Student: The target is a DUF6894 domain-containing protein from Microvirga sp. VF16, possibly just one domain of it.

Its sequence is: MRCYFHLVSGHNVIADDTGIDVANLQTAEAEARKAIQELRREGEEADEIWDDWQLNVADAAGRVLLSLPLKAVL

The starting binder is an antibody Fv, numbered sequentially along each chain: VH: EVQLVQSGAEVKKPGSSVKVSCKASGYSSNVLSINWVRQAPGQGLEWMGEIYPIFDKTFYAQKFQGRVTITADKSTSTAYMELSSLRSEDTAVYYCARYERRIVTGRRTVYWGQGTTVTVSS VL: DIQMTQSPSSLSASVGDRVTITCRISENIYKYFAWYQQKPGKAPKLLIYAASNLADGVPSRFSGSGSGTDFTLTISSLQPEDFATYYCQHKYKRIRTFGQGTKLEIK

Backbone model:
């Protein structure tokens, strides 16, 4: 299945126009958690920039399958 | 592909200000900041600051704090760097650099403008 | 105050040589470290991000290593197109700093 990983905060969206193919939703969640960890701990951006942001995993139709607040992922 | 086009060369007198523009063409939905970097003749690269337009956050190198203002206009995809109280040591090529990061892979790409020569002389 | 020392300041080497350039930083940082290449008259080009990841289109002869205070750029087999000035860059508490550069000349 092709999943798209969007960062959102209120009306602000940093959209994923490319997506990745994953075997199932469990794999999509693992990729999302990895991406958040990299954004928060290993990225060049200050961690507080992301305080109000969440990662939405969506399908090709734009339906949100999973939503992960960046604060909730360690 | 994203391309960055900067405003043209400028000759300025000491004590004046300069404002350099950096216009992006092409679309990207990746995480984005615009950095400003200068290089004096025969010298190394010097980071001046960056703006994250979607977060409305700007950060400056301490050396330039109080003299530099970095802004962005999202509607025109244009960033600006204004340097005030110019001195002869501010003579340099000024680059804008657009930092992009793919969300899920973390892959990073940096696009550079062509550079803007600013000459400060009496 | 963050101090960064890039060494050497200049280097001459032959095609096929293995070349190593280092940066040392006065503060312990996590892998928020990059390497840039700049050829005369051109804007810089990203080579390595996050200490060890190759940027798109960069030949595999380039590699980066290190964490904390010591970082290394290696060119495993120097090519004629690799003559340039190389800069390290770190980011610490939202501030980016470039090293002073290493001018690589090919004999």
């Amino acid at each position: 299945m092709r999943c798209y990983f969007h960062l959102v905060s209120g009306h602000n969206v940093i959209a994923d126009d490319t997506g990745i193919d994953v075997a199932n939703l469990q794999t999509a969640e693992a990729e999302a958690r990895k991406a958040i960890q990299e954004l928060r701990r290993e990225g060049e951006e200050a961690d507080e920039i992301w305080d109000d942001w969440q990662l939405n995993v969506a399908d090709a139709a734009g339906r949100v399958l999973l939503s992960l607040p960046l604060k909730a992922v360690l | 592909e994203v391309q960055l086009v900067q405003s043209g060369a400028e000759v300025k007198k000491p004590g004046s200000s300069v404002k350099v523009s950096c216009k992006a063409s092409g679309y990207s939905s990746n995480v984005l900041s615009i950095n400003w970097v200068r290089q004096a003749p025969g010298q190394g690269l010097e980071w001046m600051g960056e703006i994250y337009p979607i977060f409305d956050k700007t950060f400056y190198a301490q050396k330039f704090q109080g003299r530099v203002t970095i802004t962005a206009d999202k509607s025109t995809s244009t960033a600006y760097m204004e340097l005030s109280s110019l001195r002869s040591e501010d003579t340099a090529v000024y680059y804008c650099a657009r930092y992009e990061r793919r969300i899920v892979t973390g892959r990073r790409t940096v696009y550079w403008g062509q550079g803007t020569t600013v000459t400060v002389s009496s | 105050d963050i101090q960064m020392t890039q060494s050497p300041s200049s280097l001459s080497a032959s095609v096929g040589d293995r070349v190593t350039i280092t940066c040392r930083i006065s503060e312990n940082i996590y892998k928020y470290f990059a390497w840039y290449q700049q050829k005369p008259g051109k804007a810089p080009k990203l080579l390595i991000y996050a200490a060890s990841n190759l940027a798109d289109g960069v030949p595999s002869r380039f590699s980066g290593s290190g964490s904390g205070t010591d970082f290394t750029l290696t060119i495993s087999s120097l090519q004629p197109e690799d003559f340039a000035t190389y800069y390290c860059q770190h980011k610490y508490k939202r501030i980016r700093t470039f090293g002073q550069g290493t001018k690589l000349e090919i004999k």

What is the site like?

Tutor: It combines hydrophobic target residues, including Phe5, Leu7, Ile14, Ile20, Leu39 and Trp50, with an acidic loop at Asp16 and Asp17 and a helix carrying Glu38, Arg41 and Glu42. Every structure and outcome here comes from computation, and none from measurement.

Student: Could light-chain Tyr30 to Asp give the binder a tighter hold on the target?

Tutor: No, the predicted hold stays similar. This CDR-L1 tyrosine only grazes target Arg41, and aspartate makes no lasting contact despite its complementary charge. The starting design remains the baseline.

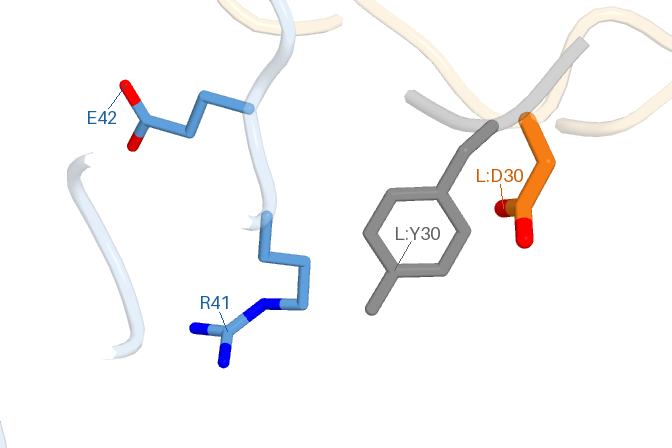
Light-chain Tyr30 to Asp near target Arg41 and Glu42, with the old side chain gray, the new one orange and the target's residues blue. Throughout, dashed lines are the polar contacts of just the one model drawn; the text goes by what most predictions agree on, which may be fewer bonds.

Student: Is binding preserved, improved or reduced following light-chain Tyr30 to Asp together with light-chain Tyr32 to Leu?

Tutor: Preserved, in the prediction. Tyr32 packs against target Arg41 and Glu42 and hydrogen-bonds to their backbone. Leucine keeps only the Glu42 packing, while Asp30 brushes Arg41. Those hydrogen bonds appear dispensable.

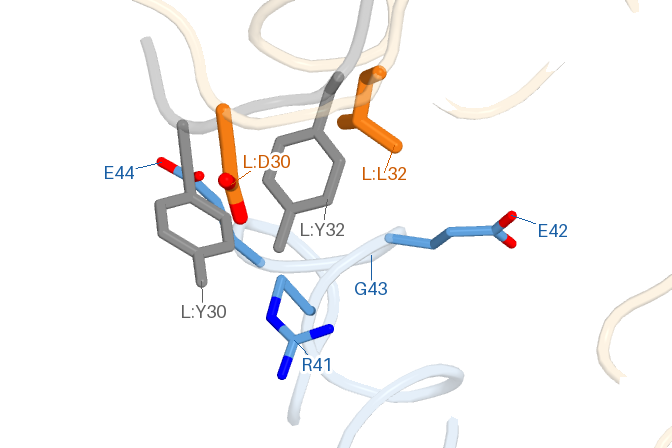
Light-chain Tyr30 to Asp and Tyr32 to Leu beside target Arg41 and Glu42.

Student: If light-chain Tyr30 to Leu went in, would the complex be more or less stable?

Tutor: About equally stable, as modelled. Leucine skims target Arg41 just as tyrosine does, so the baseline stands.

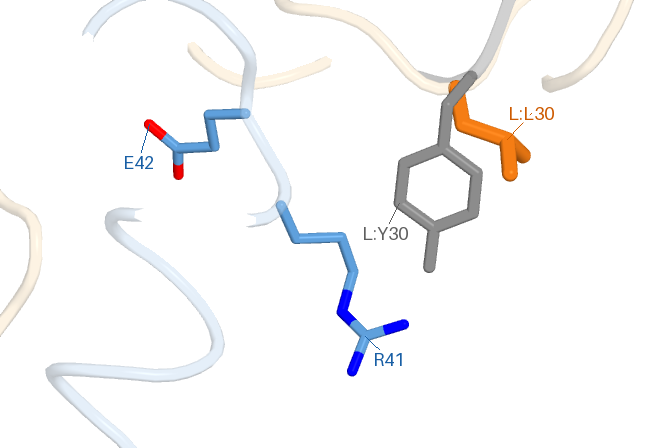
Light-chain Tyr30 to Leu near target Arg41 and Glu42.

Student: Could light-chain Arg94 to Asn tighten the hold?

Tutor: No, a similar hold is expected. In CDR-L3, the arginine just reaches target Ala46, and asparagine lies lightly along Gly43 to Ala46. Neither engages that stretch firmly.

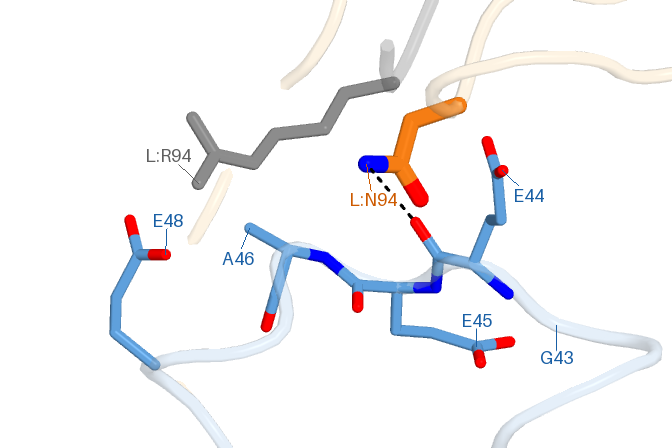
Light-chain Arg94 to Asn beside target Gly43, Glu44, Glu45 and Ala46.

Student: What happens to binding following heavy-chain Ser29 to Arg?

Tutor: It is predicted to be preserved. This CDR-H1 serine rests against target Ala15 and hydrogen-bonds to its backbone. Arginine also bonds there, through its own backbone, and adds packing and a salt bridge with target Asp17. Exposed charge pairs often gain little over being in water, which may apply here. The baseline is unchanged.

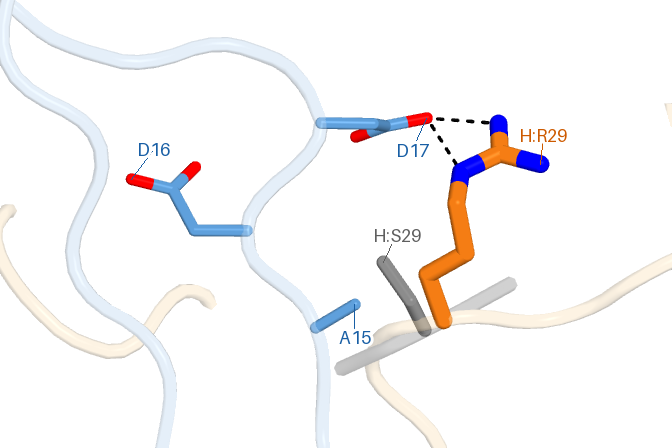
Heavy-chain Ser29 to Arg beside target Ala15, Asp16 and Asp17.

Student: With light-chain Tyr92 to His, would the complex be more or less stable?

Tutor: More stable, by prediction, and this becomes the baseline. Neither side chain at this CDR-L3 position keeps contact with the target, so the contacts don't explain the gain.

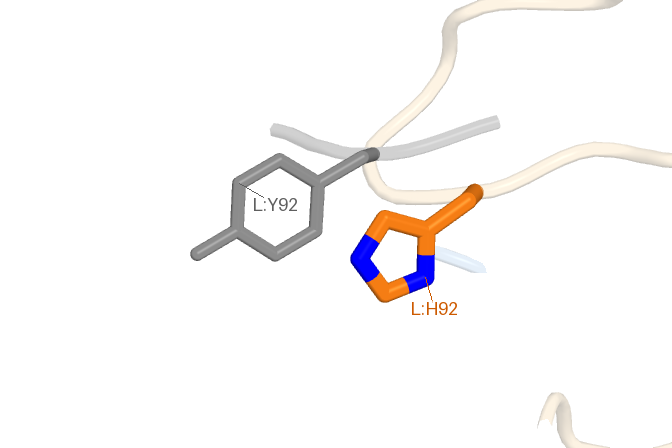
Light-chain Tyr92 to His, with no target residue close enough to be drawn.

Student: Could heavy-chain Val31 to Ile give a tighter hold?

Tutor: Yes, a tighter predicted hold. Valine in CDR-H1 packs against target Ile14 and Trp50. Isoleucine, one carbon larger, also reaches Leu7 and Leu39, probably filling this hydrophobic patch more completely. Although heavy-chain Ile103 loses touch with target Phe5, Ile31 joins light-chain His92 in the baseline.

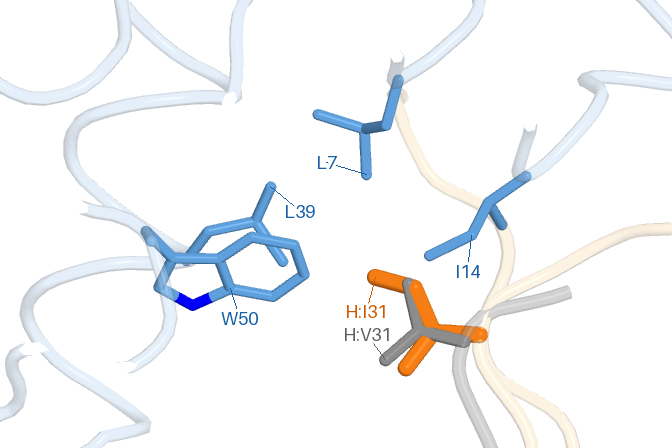
Heavy-chain Val31 to Ile among target Leu7, Ile14, Leu39 and Trp50.

Student: Is binding preserved, improved or reduced following heavy-chain Ile31 to Tyr?

Tutor: Reduced, according to the model. Tyrosine retains target Ile14 and Trp50 but gives up Leu7 and Leu39. Elsewhere, heavy-chain Val104 gains target Ile20 and heavy-chain Ser29 leaves target Asp17. A flat ring with a polar tip seems to fit the patch less well than a compact branched side chain, so Ile31 stays.

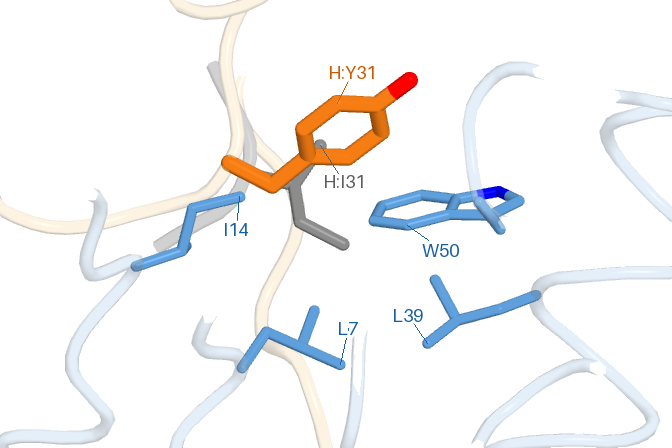
Heavy-chain Ile31 to Tyr among target Leu7, Ile14, Leu39 and Trp50.

Student: If heavy-chain Arg102 to Pro and light-chain Tyr32 to Asn went in, how stable would the complex be?

Tutor: About as stable as the baseline, computationally. Arg102 in CDR-H3 only brushes target Asp17 and Thr18, so proline forfeits little by losing contact. Asn32 reproduces the tyrosine's packing and hydrogen bond to the backbone of target Glu42. Neither is carried forward.

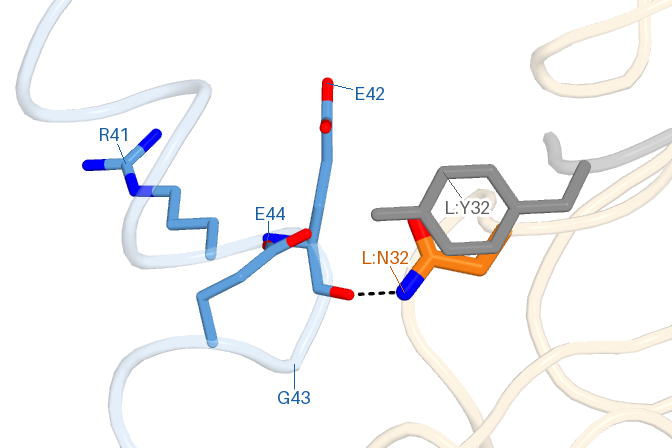
Light-chain Tyr32 to Asn near target Arg41 and Glu42.

Student: Could light-chain Tyr30 to Phe strengthen the hold?

Tutor: No, the computed hold stays similar. With the hydroxyl gone, the faint touch on target Arg41 disappears, apparently at no cost.

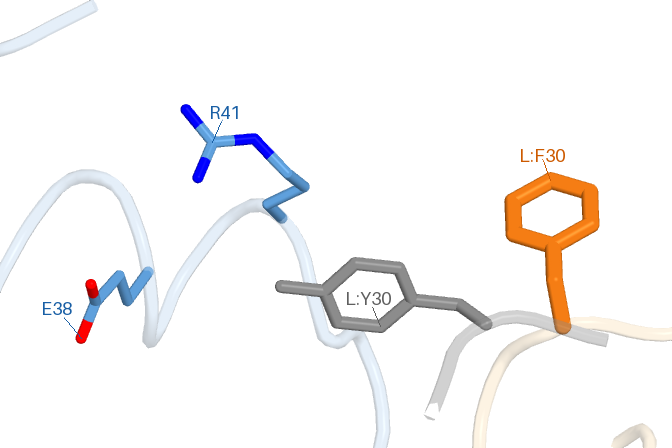
Light-chain Tyr30 to Phe near target Glu38 and Arg41.

Student: How does binding fare following heavy-chain Phe55 to Leu with light-chain Tyr30 to Val?

Tutor: It is preserved in the model. Leucine in CDR-H2 meets target Ile49, Trp50 and Trp53 as phenylalanine does, suggesting that hydrophobic bulk suffices without a ring. Val30 makes no stable contact. Heavy-chain Phe59 picks up target Ile49, while heavy-chain Ile31 and Ile54 lose some packing. The baseline holds.

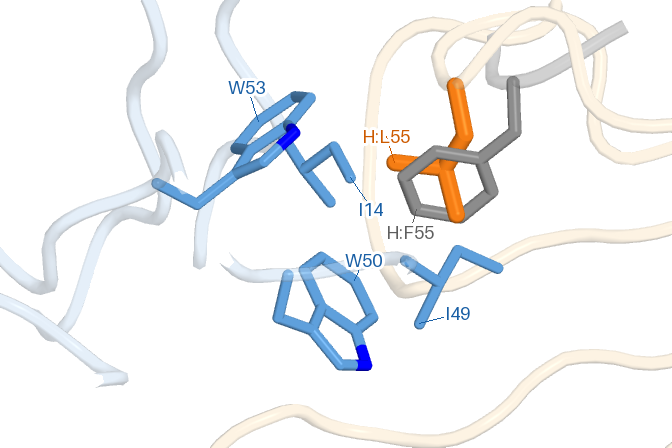
Heavy-chain Phe55 to Leu by target Ile49, Trp50 and Trp53.

Student: Would heavy-chain Ile54 to Asp with light-chain Tyr30 to Asp make the complex more or less stable?

Tutor: Less stable, the prediction says, so both are set aside. Ile54 in CDR-H2 lies against target Asn12, Ile14 and Trp53, and aspartate keeps only Ile14. Asp30 still grazes target Arg41 and made little difference alone on the earlier baseline. That points to Asp54, probably because it puts a charge against a largely hydrophobic surface.

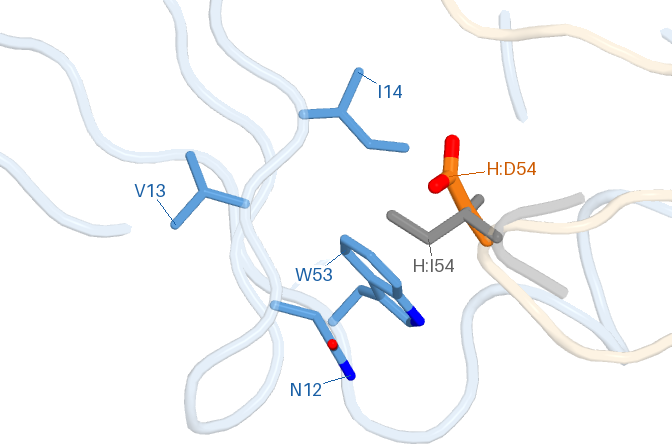
Heavy-chain Ile54 to Asp by target Asn12, Ile14 and Trp53.

Student: Could heavy-chain Val104 to Ile with light-chain Tyr32 to Glu give a tighter hold?

Tutor: Yes, the modelled hold is tighter, and both enter the baseline. Valine in CDR-H3 contacts target Phe5, and isoleucine extends to Ile20 and Glu31 too. Glu32 still packs against target Glu42, but loses the hydrogen bond and brings like charges together. Elsewhere, heavy-chain Ile103 regains target Phe5, and heavy-chain Ser28 bonds to the target Ala15 backbone as Ser29 loses its packing. Fuller hydrophobic packing is a plausible cause, but neither mutation appears alone, so the credit can't be assigned.

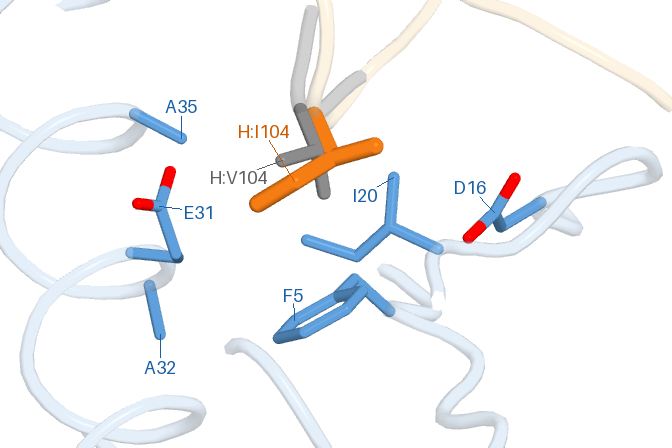
Heavy-chain Val104 to Ile among target Phe5, Ile20 and Glu31.

Student: Is binding preserved, improved or reduced following heavy-chain Asn30 to Gly?

Tutor: Predicted binding is preserved. Asn30 and its neighbour Ser28 lose their backbone hydrogen bonds to target Ala15, and glycine only skims Ile14 and Ala15. Heavy-chain Ser29 gains a hydrogen bond to target Asp17, which may compensate. The baseline keeps Asn30.

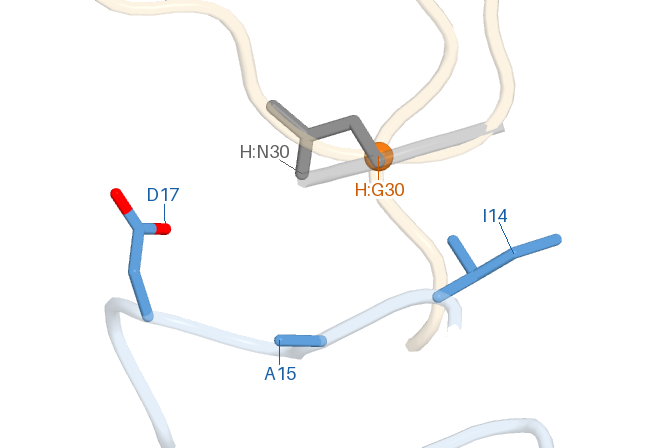
Heavy-chain Asn30 to Gly near target Ile14, Ala15 and Asp17.

Student: If heavy-chain Ile104 to Pro and light-chain Lys31 to Ala went in, would the complex be more or less stable?

Tutor: Much less stable, as computed, and neither is kept. Proline retains target Phe5 and Ile20 but loses Glu31, and its rigid backbone could distort CDR-H3. Alanine loses the lysine's packing and hydrogen bond to the backbone of target Arg41. The CDR-H1 backbone bonds to target Ala15 also vanish, and new CDR-L3 salt bridges to target Glu42 evidently don't make up the loss. Either mutation, or both, could be responsible.

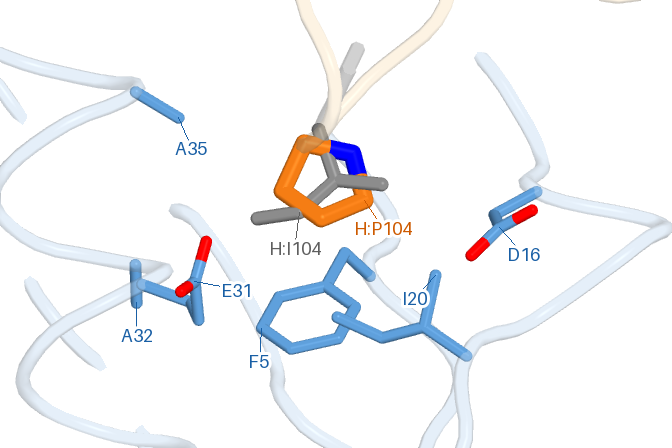
Heavy-chain Ile104 to Pro among target Phe5, Ile20 and Glu31.

Student: Could heavy-chain Tyr52 to His with heavy-chain Arg101 to His tighten the hold?

Tutor: No, a far looser hold is predicted, so the baseline stays. Arg101 in CDR-H3 packs against target Leu39 and Glu42 and forms a salt bridge with Glu42. Histidine, shorter and mostly uncharged, offers only a hydrogen bond to Glu42. Heavy-chain Ile103 also loses target Phe5, and the bonding to target Ala15 shifts. Position 52 has no lasting contact either way, making the lost arginine the likelier cause, though an indirect effect of His52 remains possible.

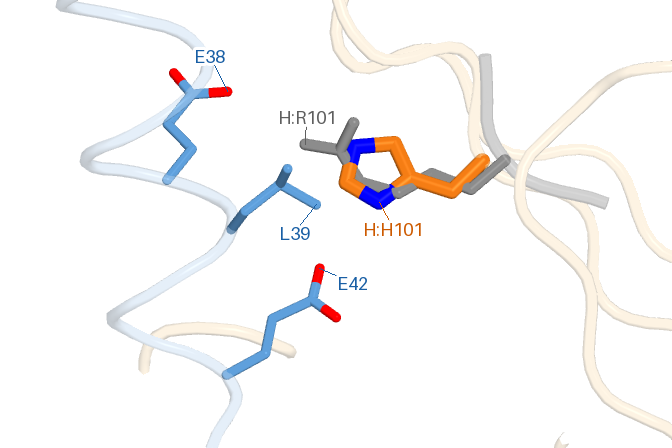
Heavy-chain Arg101 to His near target Glu38, Leu39 and Glu42.

Student: What becomes of binding following heavy-chain Ile31 to Leu with light-chain Ile95 to Ser?

Tutor: It is predicted to be reduced, and both are dropped. Like tyrosine, Leu31 keeps target Ile14 and Trp50 but misses Leu7 and Leu39. Heavy-chain Ser29 takes over bonding to target Ala15, and heavy-chain Ile103 loses target Phe5. Leucine matches isoleucine in size, so where the side chain branches may matter. Light-chain position 95 stays clear of the target with either residue, but its share isn't isolated.

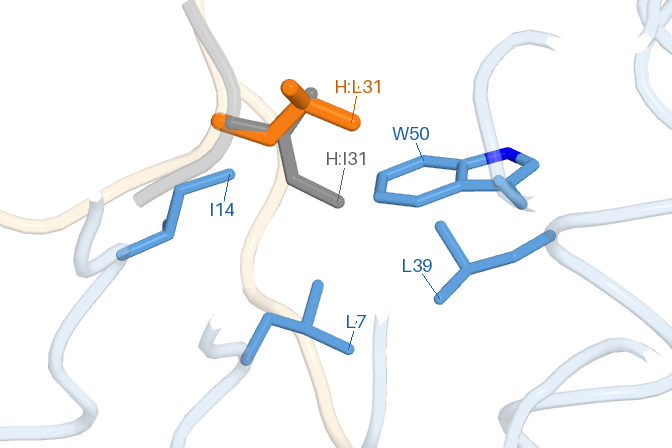
Heavy-chain Ile31 to Leu among target Leu7, Ile14, Leu39 and Trp50.

Student: With light-chain Arg96 to Leu, would the complex be more or less stable?

Tutor: About equally stable in the prediction. Neither residue at this CDR-L3 position engages the target, and the baseline keeps arginine.

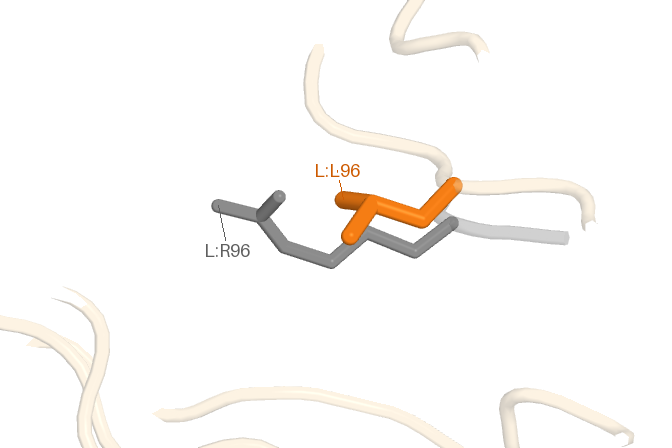
Light-chain Arg96 to Leu, with no target residue close enough to be drawn.

Student: Which design is best overall?

Tutor: The one with heavy-chain Val31 to Ile and Val104 to Ile, plus light-chain Tyr32 to Glu and Tyr92 to His. Its predicted binding is far better than the start's, and its interface is modelled with confidence.

Its sequence is: VH: EVQLVQSGAEVKKPGSSVKVSCKASGYSSNILSINWVRQAPGQGLEWMGEIYPIFDKTFYAQKFQGRVTITADKSTSTAYMELSSLRSEDTAVYYCARYERRIITGRRTVYWGQGTTVTVSS VL: DIQMTQSPSSLSASVGDRVTITCRISENIYKEFAWYQQKPGKAPKLLIYAASNLADGVPSRFSGSGSGTDFTLTISSLQPEDFATYYCQHKHKRIRTFGQGTKLEIK

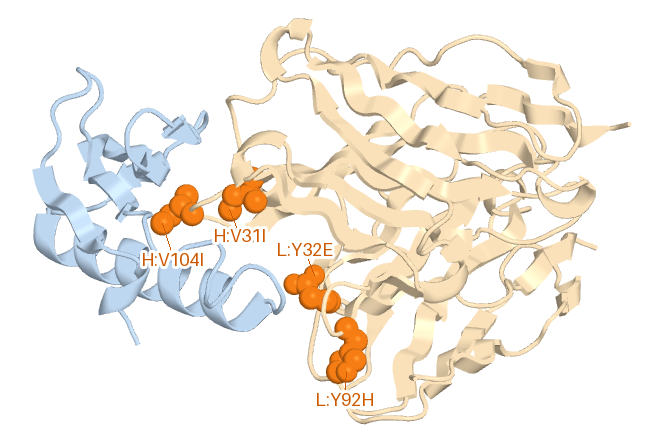
The whole final complex, with the target pale blue, the binder pale orange and the side chains that differ from the start as orange spheres.

Student: So what does this target want from a binder?

Tutor: The predictions favor well-fitted hydrophobic side chains on the heavy chain: isoleucine at 31 against target Leu7, Ile14, Leu39 and Trp50, isoleucines at 103 and 104 around target Phe5, and Ile54 with phenylalanine or leucine at 55 by target Trp53. At the edges, the best design pairs heavy-chain Arg101 and Arg108 with target Glu42, and light-chain Lys31 with the backbone of target Arg41. Light-chain His92 is favored for reasons the contacts don't reveal, while light-chain positions 30 and 32 tolerate varied chemistry.

The predictions disfavor tyrosine at heavy-chain 31, and probably leucine there and aspartate at heavy-chain 54. They also argue against heavy-chain Pro104 with light-chain Ala31, and against histidines at heavy-chain 52 and 101 together, though blame within those pairs is unresolved.